# Fitting a nanobody to a Chloroflexota nucleotidyltransferase

The binder covers a largely helical surface on its target, a nucleotidyltransferase from unclassified Chloroflexota. Leucines and phenylalanines form a hydrophobic patch there, bordered by a strand, a loop and several charged side chains. All structures and binding outcomes described here are computed predictions, and none has been measured experimentally.

Target sequence: MKKEKIAESNLSLVQKFKQRLSAITGDVQIILFGSTARGDATEGSDIDICIIVPNLDRNIRDIILEIAWELSFEGGRVIAPVIVERKEIETGLLRFSPFFQTVTKEGIRV

Starting nanobody (VHH): QVQLVESGGGLVQAGGSLRLSCAASGRNLSSDSTGWFRQAPGKEREFVAVVSRILGFTDYAHSVKGRFTISRDNAKNTVYLQMNSLKPEDTAVYYCAVRSLLSPSSRPFYWGQGTQVTVSS

Co-folded model of the target and the binder:
Amino acid sequence: MKKEKIAESNLSLVQKFKQRLSAITGDVQIILFGSTARGDATEGSDIDICIIVPNLDRNIRDIILEIAWELSFEGGRVIAPVIVERKEIETGLLRFSPFFQTVTKEGIRV
Amino acid sequence: QVQLVESGGGLVQAGGSLRLSCAASGRNLSSDSTGWFRQAPGKEREFVAVVSRILGFTDYAHSVKGRFTISRDNAKNTVYLQMNSLKPEDTAVYYCAVRSLLSPSSRPFYWGQGTQVTVSS
């Protein structure tokens, strides 16, 4: 019961993240993974998200990290983003990563 | 032109360690993901480890996780694979790879020549 409220609160925060990031780039995918996605998050758990962007450079990375800091502060929970360029997981070397294979297959699309 | 040169392979006893190097020219390794793969005789080439560009995210095949560590030295334009607690089943030719500079392409990866690692029991 308390875990359900934590999961709902965490998802709401991630939806705000997507909303802010989409205002800057309109072709972003966010996948929730880790304890929140498994349903075993606690108040002390990080919110783990995988952010898939069409083009990744240092500017986009910095924007994402800034949004993560802002929303972590607002929500009182640490948002831990893993940032990847879409073609790295579709056709590049990260498609062989067990982590990205699991996240893309089993994570919760936001 | 991209060239990748692996080195550091050799014969080692089980339980031992080796550090492989992948030196690149014609490509800045910090600009793209770099991976290590291996191929044992009679087997398909399999994924070992990857380090991503920009954030340096790392991941490993389940069979080597906890024993192998991939790292990147941007100043030397070199990617390393530190292999600890080696087992006979780690015996293979090890290759590094990077994504093709221009996508999409019929050649999605550039590969090095490979370096032999042999682990004796």

Residues are numbered sequentially along each chain, not by an antibody scheme. The binder meets the target with its three variable loops, CDR1 to CDR3, and framework residues F37 and F47. Every swap is in the binder, and each mutant is built from and compared with the best design so far.

## CDR2 and the hydrophobic patch

Mutant 1 combines V50P and R53Y in CDR2. V50 rests against target L94, while R53 forms a salt bridge with target E85 and a hydrogen bond to the target's L56 backbone. What happens to predicted binding?

Result: It is much weaker, and the binder cannot be placed reliably. Tyrosine cannot make the salt bridge and proline may distort the backbone, so either could be responsible.

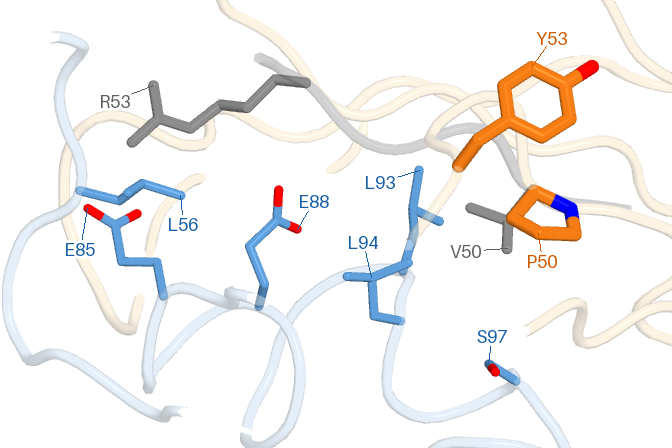
R53Y and V50P overlaid on the earlier pose near target L56, E85 and L94, with old side chains gray, new ones orange and target residues blue. Here and below, any dashes link polar atoms that lie close in one sampled model; only those that persist from model to model count as bonds in the text.

Mutant 2 carries S33G and F57W. S33, in CDR1, hydrogen-bonds to target E88 and touches L93, while F57, in CDR2, lies against target F99 and F100. How does this pair fare?

Result: The swaps are predicted to weaken binding greatly, leaving no dependable model of the complex. Glycine removes a hydroxyl, and tryptophan may be too bulky beside the target's rings.

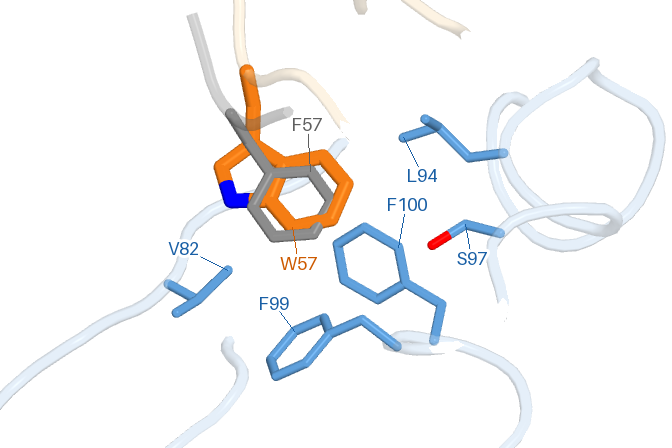
F57W beside target V82, L94, F99 and F100.

Mutant 3 pairs T34S in CDR1 with F57E. T34 only grazes target L93, whereas F57 contacts the two target phenylalanines. What follows?

Result: Predicted binding is far weaker, and the binder's placement is uncertain. Burying a charge among hydrophobic residues is a likely cost, although T34S may contribute.

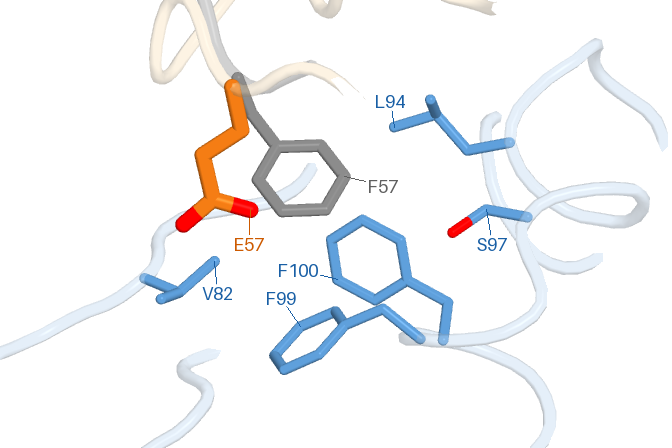
F57E overlaid on the earlier pose, near target F99 and F100.

Mutant 4 changes the same residues, near target L93 and against target F99 and F100, with T34V and F57G. What do these uncharged replacements do?

Result: They are predicted to destabilize the complex severely, and no clear arrangement emerges. Glycine probably leaves the ring's space unfilled.

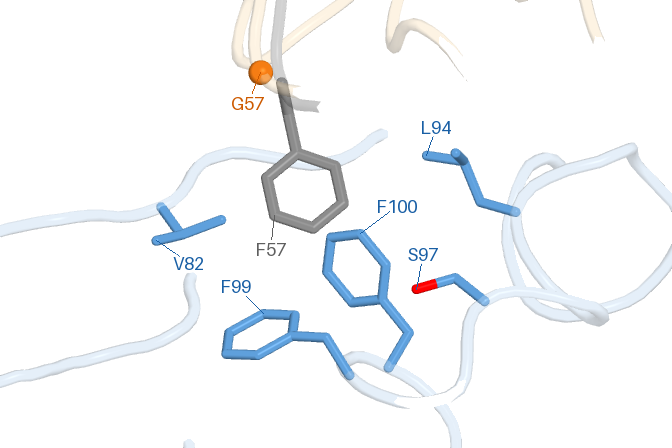
F57G overlaid on the earlier pose, with target L94, F99 and F100.

Mutant 5 makes I54M and D59N in CDR2. I54 touches target L56 and D57, while D59 hydrogen-bonds to target S97 and the backbone of F99. How does the complex respond?

Result: Predicted binding weakens sharply, with no trustworthy pose. Asparagine may accept those hydrogen bonds less well than aspartate, but its effect cannot be separated from the methionine's.

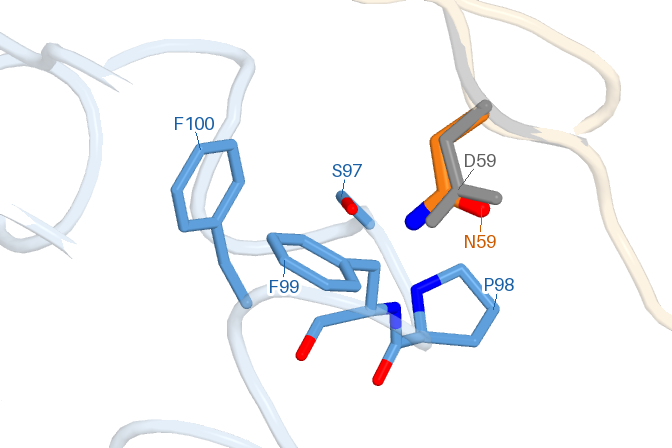
D59N overlaid on the earlier pose, by target S97 and F99.

## Around target L93, L94 and F96

Mutant 6 joins V50L to F109I. V50 contacts target L94, and F109, in CDR3, covers target G92, L93 and F96. What comes of exchanging these hydrophobic side chains for others?

Result: The pair is predicted to weaken binding greatly, and the interface cannot be modelled with confidence. Shape may matter as much as hydrophobicity at one or both sites.

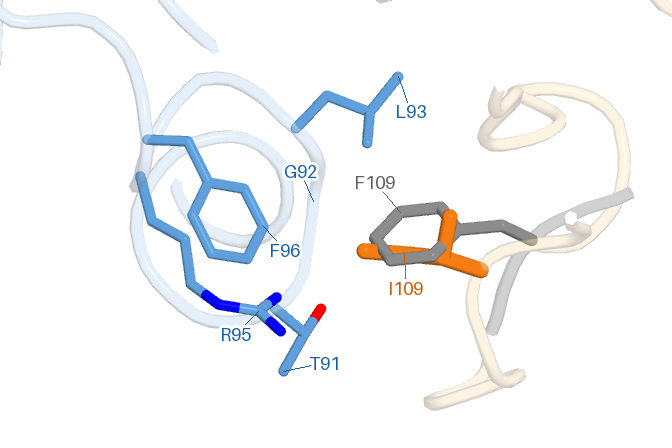
F109I near target G92, L93 and F96.

Mutant 7 contains V50D and V98M. V50 sits against target L94, and V98, in CDR3, just brushes target L93. What is the predicted effect?

Result: Predicted binding is much weaker, with no settled placement. Aspartate beside leucine would probably lose its contact with water without gaining a polar partner, though the longer methionine could also interfere.

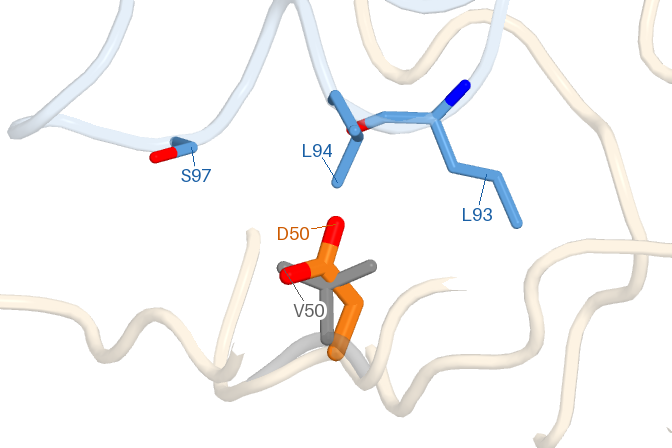
V50D overlaid on the earlier pose, beside target L93 and L94.

Mutant 8 introduces S33N and F109Y. S33 bonds to target E88 and touches L93, while F109 meets target G92, L93 and F96. How do an amide and an added hydroxyl fare?

Result: They are predicted to weaken binding. N33 keeps the L93 contact but lacks the E88 bond, and Y109 has no consistent target contact. These losses seem to outweigh a new contact between binder H62 and target P98 and the separation of two like-charge pairs.

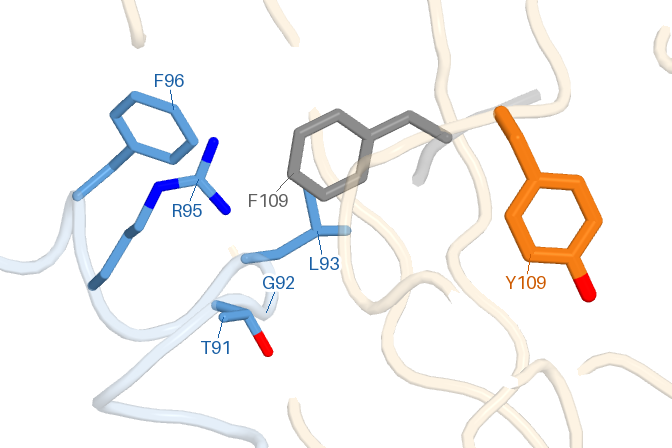
F109Y with target G92, L93 and F96.

## The CDR2 tip and CDR3

Mutant 9 has L55Y and F57Y. L55, in CDR2, leans on target R61 and I83, and F57 on target F99 and F100. What do two tyrosines do here?

Result: They are predicted to destabilize the complex greatly, leaving its geometry unresolved. Extra bulk at 55 or a buried hydroxyl at 57 could explain this.

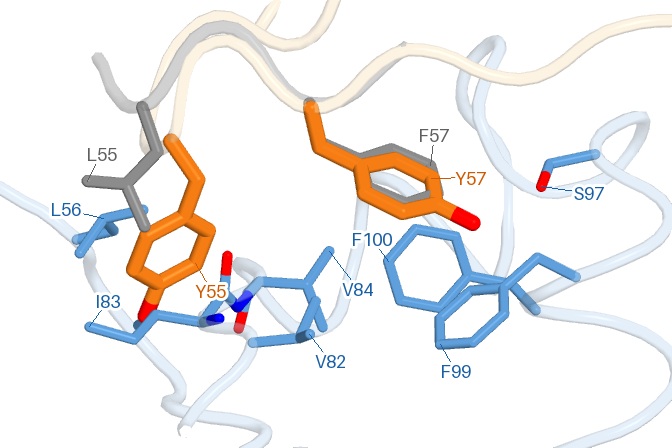
F57Y and L55Y overlaid on the earlier pose, near target I83, F99 and F100.

Mutant 10 combines T34N and F109P. T34 scarcely reaches target L93, while F109 lies across target G92, L93 and F96. How does predicted binding respond?

Result: It is stronger, and both swaps are carried forward. P109 contacts target L93 and F96, and N34 remains peripheral. Binder S33 trades its E88 bond for one to the target's L93 backbone, the binder's R53 backbone bonds to target E88, and binder R99 reaches target T91. Although binder S33 and F37 lose packing against L93, compact proline may let the loops settle more favorably. Neither swap is tested alone.

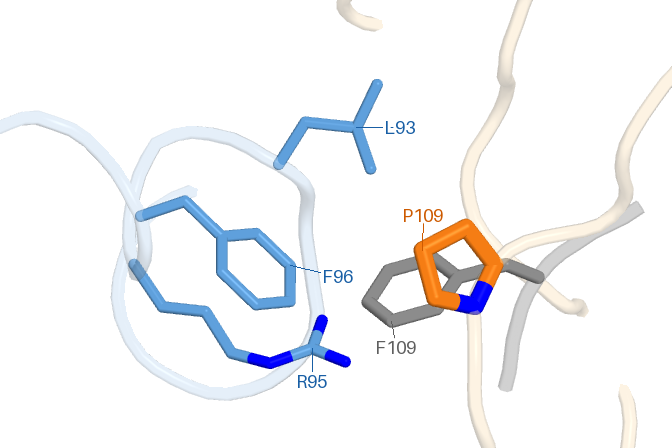
F109P near target L93, R95 and F96, with the old binder overlaid on the new pose.

Mutant 11 makes L55G and, in CDR3, S106P. L55 now contacts target L56, R61 and I83, while S106 skims target R95. What happens?

Result: The pair is predicted to strengthen binding, and both swaps join the best design so far. G55 hardly reaches target R61, and P106 makes no lasting contact. Binder S33 gains packing against target G92 and L93, and binder F37 regains L93, while binder S52 and R99 lose packing. Binder D32 also moves away from like-charged target E88. Altered loop shape is a plausible cause, but the contacts give no clear explanation.

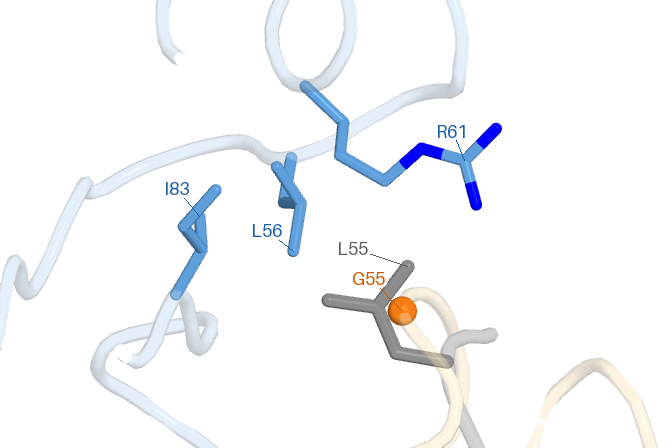
L55G beside target L56, R61 and I83.

## CDR1, CDR3 and their neighbors

Mutant 12 pairs G35P with V50I. G35, in CDR1, lightly touches target L93, and V50 now rests on target L93 and L94. How do these larger residues fare?

Result: Predicted binding is far weaker, and no reliable pose is found. Proline may strain the backbone, or isoleucine may crowd the leucines.

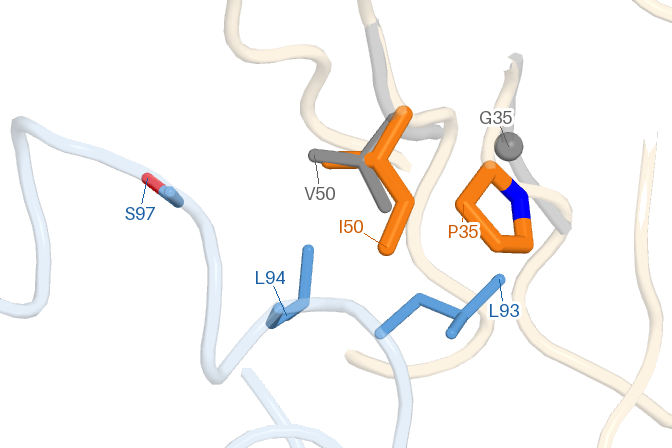
V50I and G35P overlaid on the earlier pose, near target L93 and L94.

Mutant 13 carries N34S and L101K. N34 grazes target L93, while L101, in CDR3, lies against target K87 and E88. What is the effect?

Result: Predicted binding is essentially unchanged, and the mutant is set aside. S34 still grazes L93, and K101 finds no steady partner. Binder S52 regains target L94, but binder S33 and F37 lose packing and two like-charge pairs form, so gains and losses may cancel.

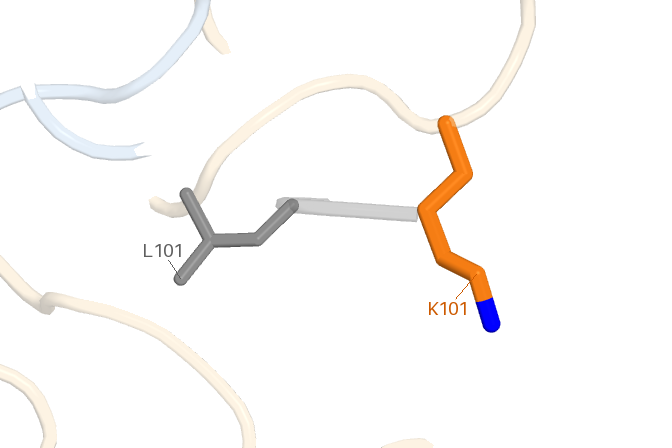
L101K with the old binder overlaid on the new pose and no target residue near enough to draw.

Mutant 14 combines L101K with R107A, also in CDR3. L101 contacts target K87 and E88, whereas R107 has no regular target partner. What does this pairing do?

Result: It is predicted to stabilize the complex, and both swaps are kept. The backbone of A107 hydrogen-bonds to target R95, while K101 again lacks a steady contact. Other contact changes match mutant 13, which points toward R107A, although the two mutants also differ at position 34. Removing a positive side chain may ease the approach to R95.

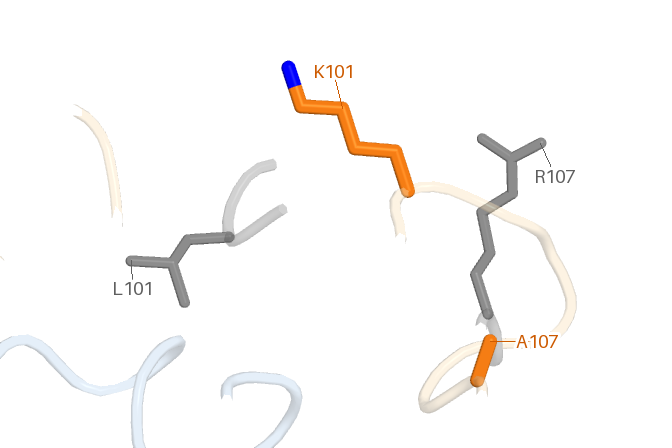
L101K and R107A with the old binder overlaid on the new pose and no target residue within drawing range.

## From target L93 to F100

Mutant 15 introduces S33Y and F57L. S33 bonds to the target's L93 backbone and touches L94, while F57 sits among target V82, L94, F99 and F100. What follows from adding one ring and removing another?

Result: Predicted binding is much weaker, and the binder shifts. Y33 contacts target L56, E88 and L94 and bonds to the E85 backbone, but L57 misses target F100 and binder R53 loses its bond to target L56. New contacts, including a salt bridge from binder R99 to target E85, apparently cannot replace the earlier fit.

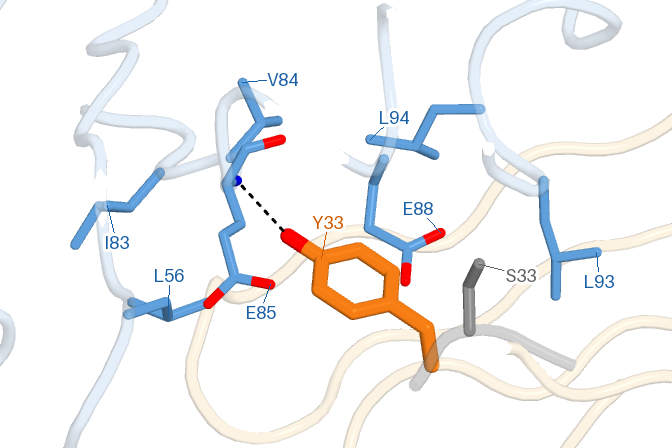
S33Y among target L56, E85, E88 and L94.

Mutant 16 has V50I and F57V. V50 meets target L93 and L94, and F57 spans target V82, L94, F99 and F100. How do two branched side chains fare?

Result: They are predicted to destabilize the complex substantially, leaving the binder's position in doubt. Valine probably cannot span the ring's contacts, and V50I, shared with mutant 12, may add to the cost.

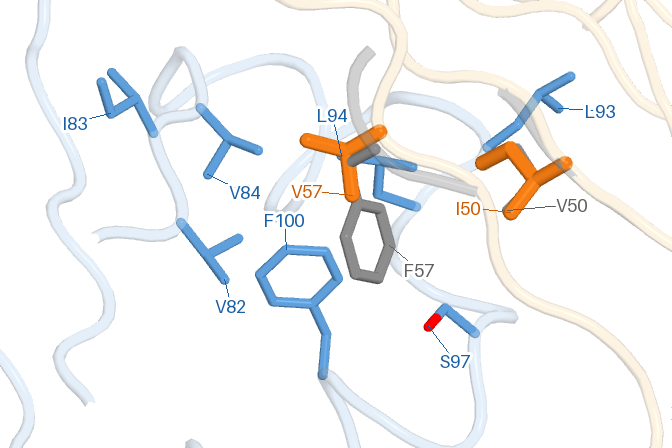
F57V and V50I overlaid on the earlier pose, with target V82, L93, L94 and F100.

Mutant 17 makes S33K and D59G. S33 hydrogen-bonds to the target's L93 backbone, and D59 to target S97 and the F99 backbone. What happens to predicted binding?

Result: It weakens greatly, and no convincing pose remains. Glycine cannot supply aspartate's side-chain bonds, and lysine may be too long for serine's space.

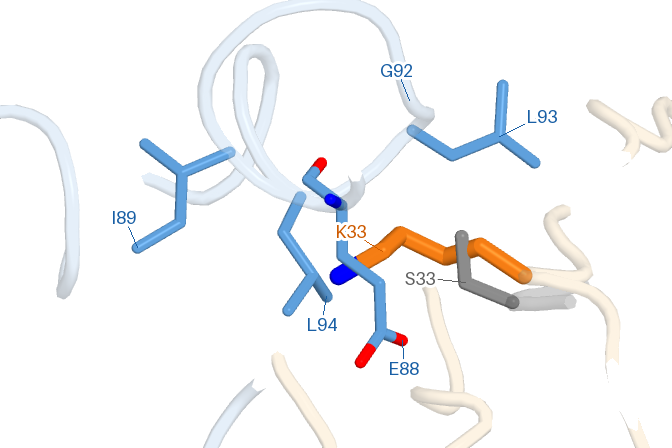
S33K overlaid on the earlier pose, near target E88, L93 and L94.

Mutant 18 pairs I54K with D59I. I54 lies along target L56 and D57, while D59 bonds to target S97 and the F99 backbone. How does the complex respond?

Result: The swaps are predicted to weaken binding severely, with no dependable interface to inspect. Isoleucine's side chain cannot hydrogen-bond, and any attraction between lysine and target D57 seems insufficient to compensate.

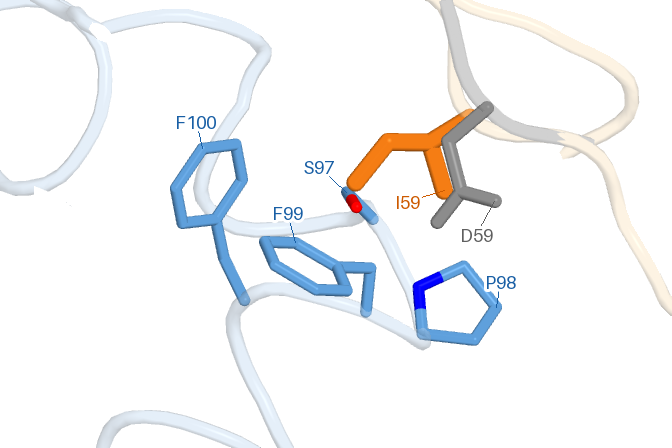
D59I overlaid on the earlier pose, beside target S97 and F99.

## What this surface wants from a binder

The best design overall is mutant 14, carrying T34N, L55G, L101K, S106P, R107A and F109P. Its modelled interface is confident, and its predicted binding is much stronger than the starting design's.

Final sequence: QVQLVESGGGLVQAGGSLRLSCAASGRNLSSDSNGWFRQAPGKEREFVAVVSRIGGFTDYAHSVKGRFTISRDNAKNTVYLQMNSLKPEDTAVYYCAVRSKLSPSPAPPYWGQGTQVTVSS

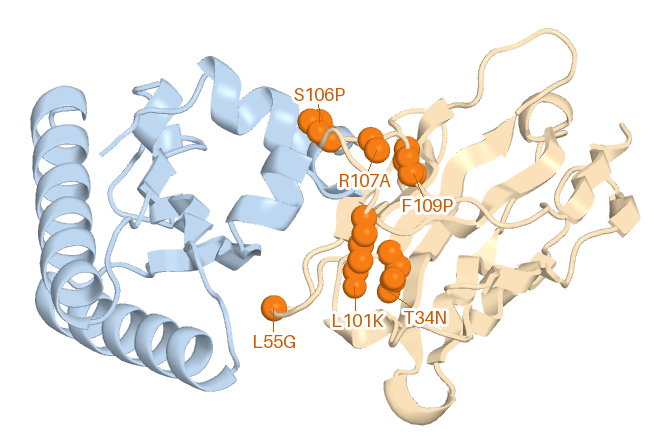
The whole final complex, with the target pale blue, the binder pale orange and side chains that differ from the start as orange spheres.

The predictions favor a closely fitted hydrophobic center. Binder F57 meets target V82, L94, F99 and F100, and the small V50 fits against target L93 and L94. Framework F37 and F47 cover target F96, as does the compact P109.

Around this center, they favor keeping specific polar partners: a small serine at 33 for the target's L93 backbone, arginine at 53 for target E85 and the L56 backbone, and aspartate at 59 for target S97 and the F99 backbone. Predicted gains come with small or rigid loop residues, including G55, P106 and A107, the latter two meeting target R95 in the final model.

The predictions argue against replacing binder V50, F57 or D59, even with similar residues, and against enlarging S33 or putting charge into the hydrophobic patch. Because every mutant carries two swaps, these preferences are inferences from recurring patterns.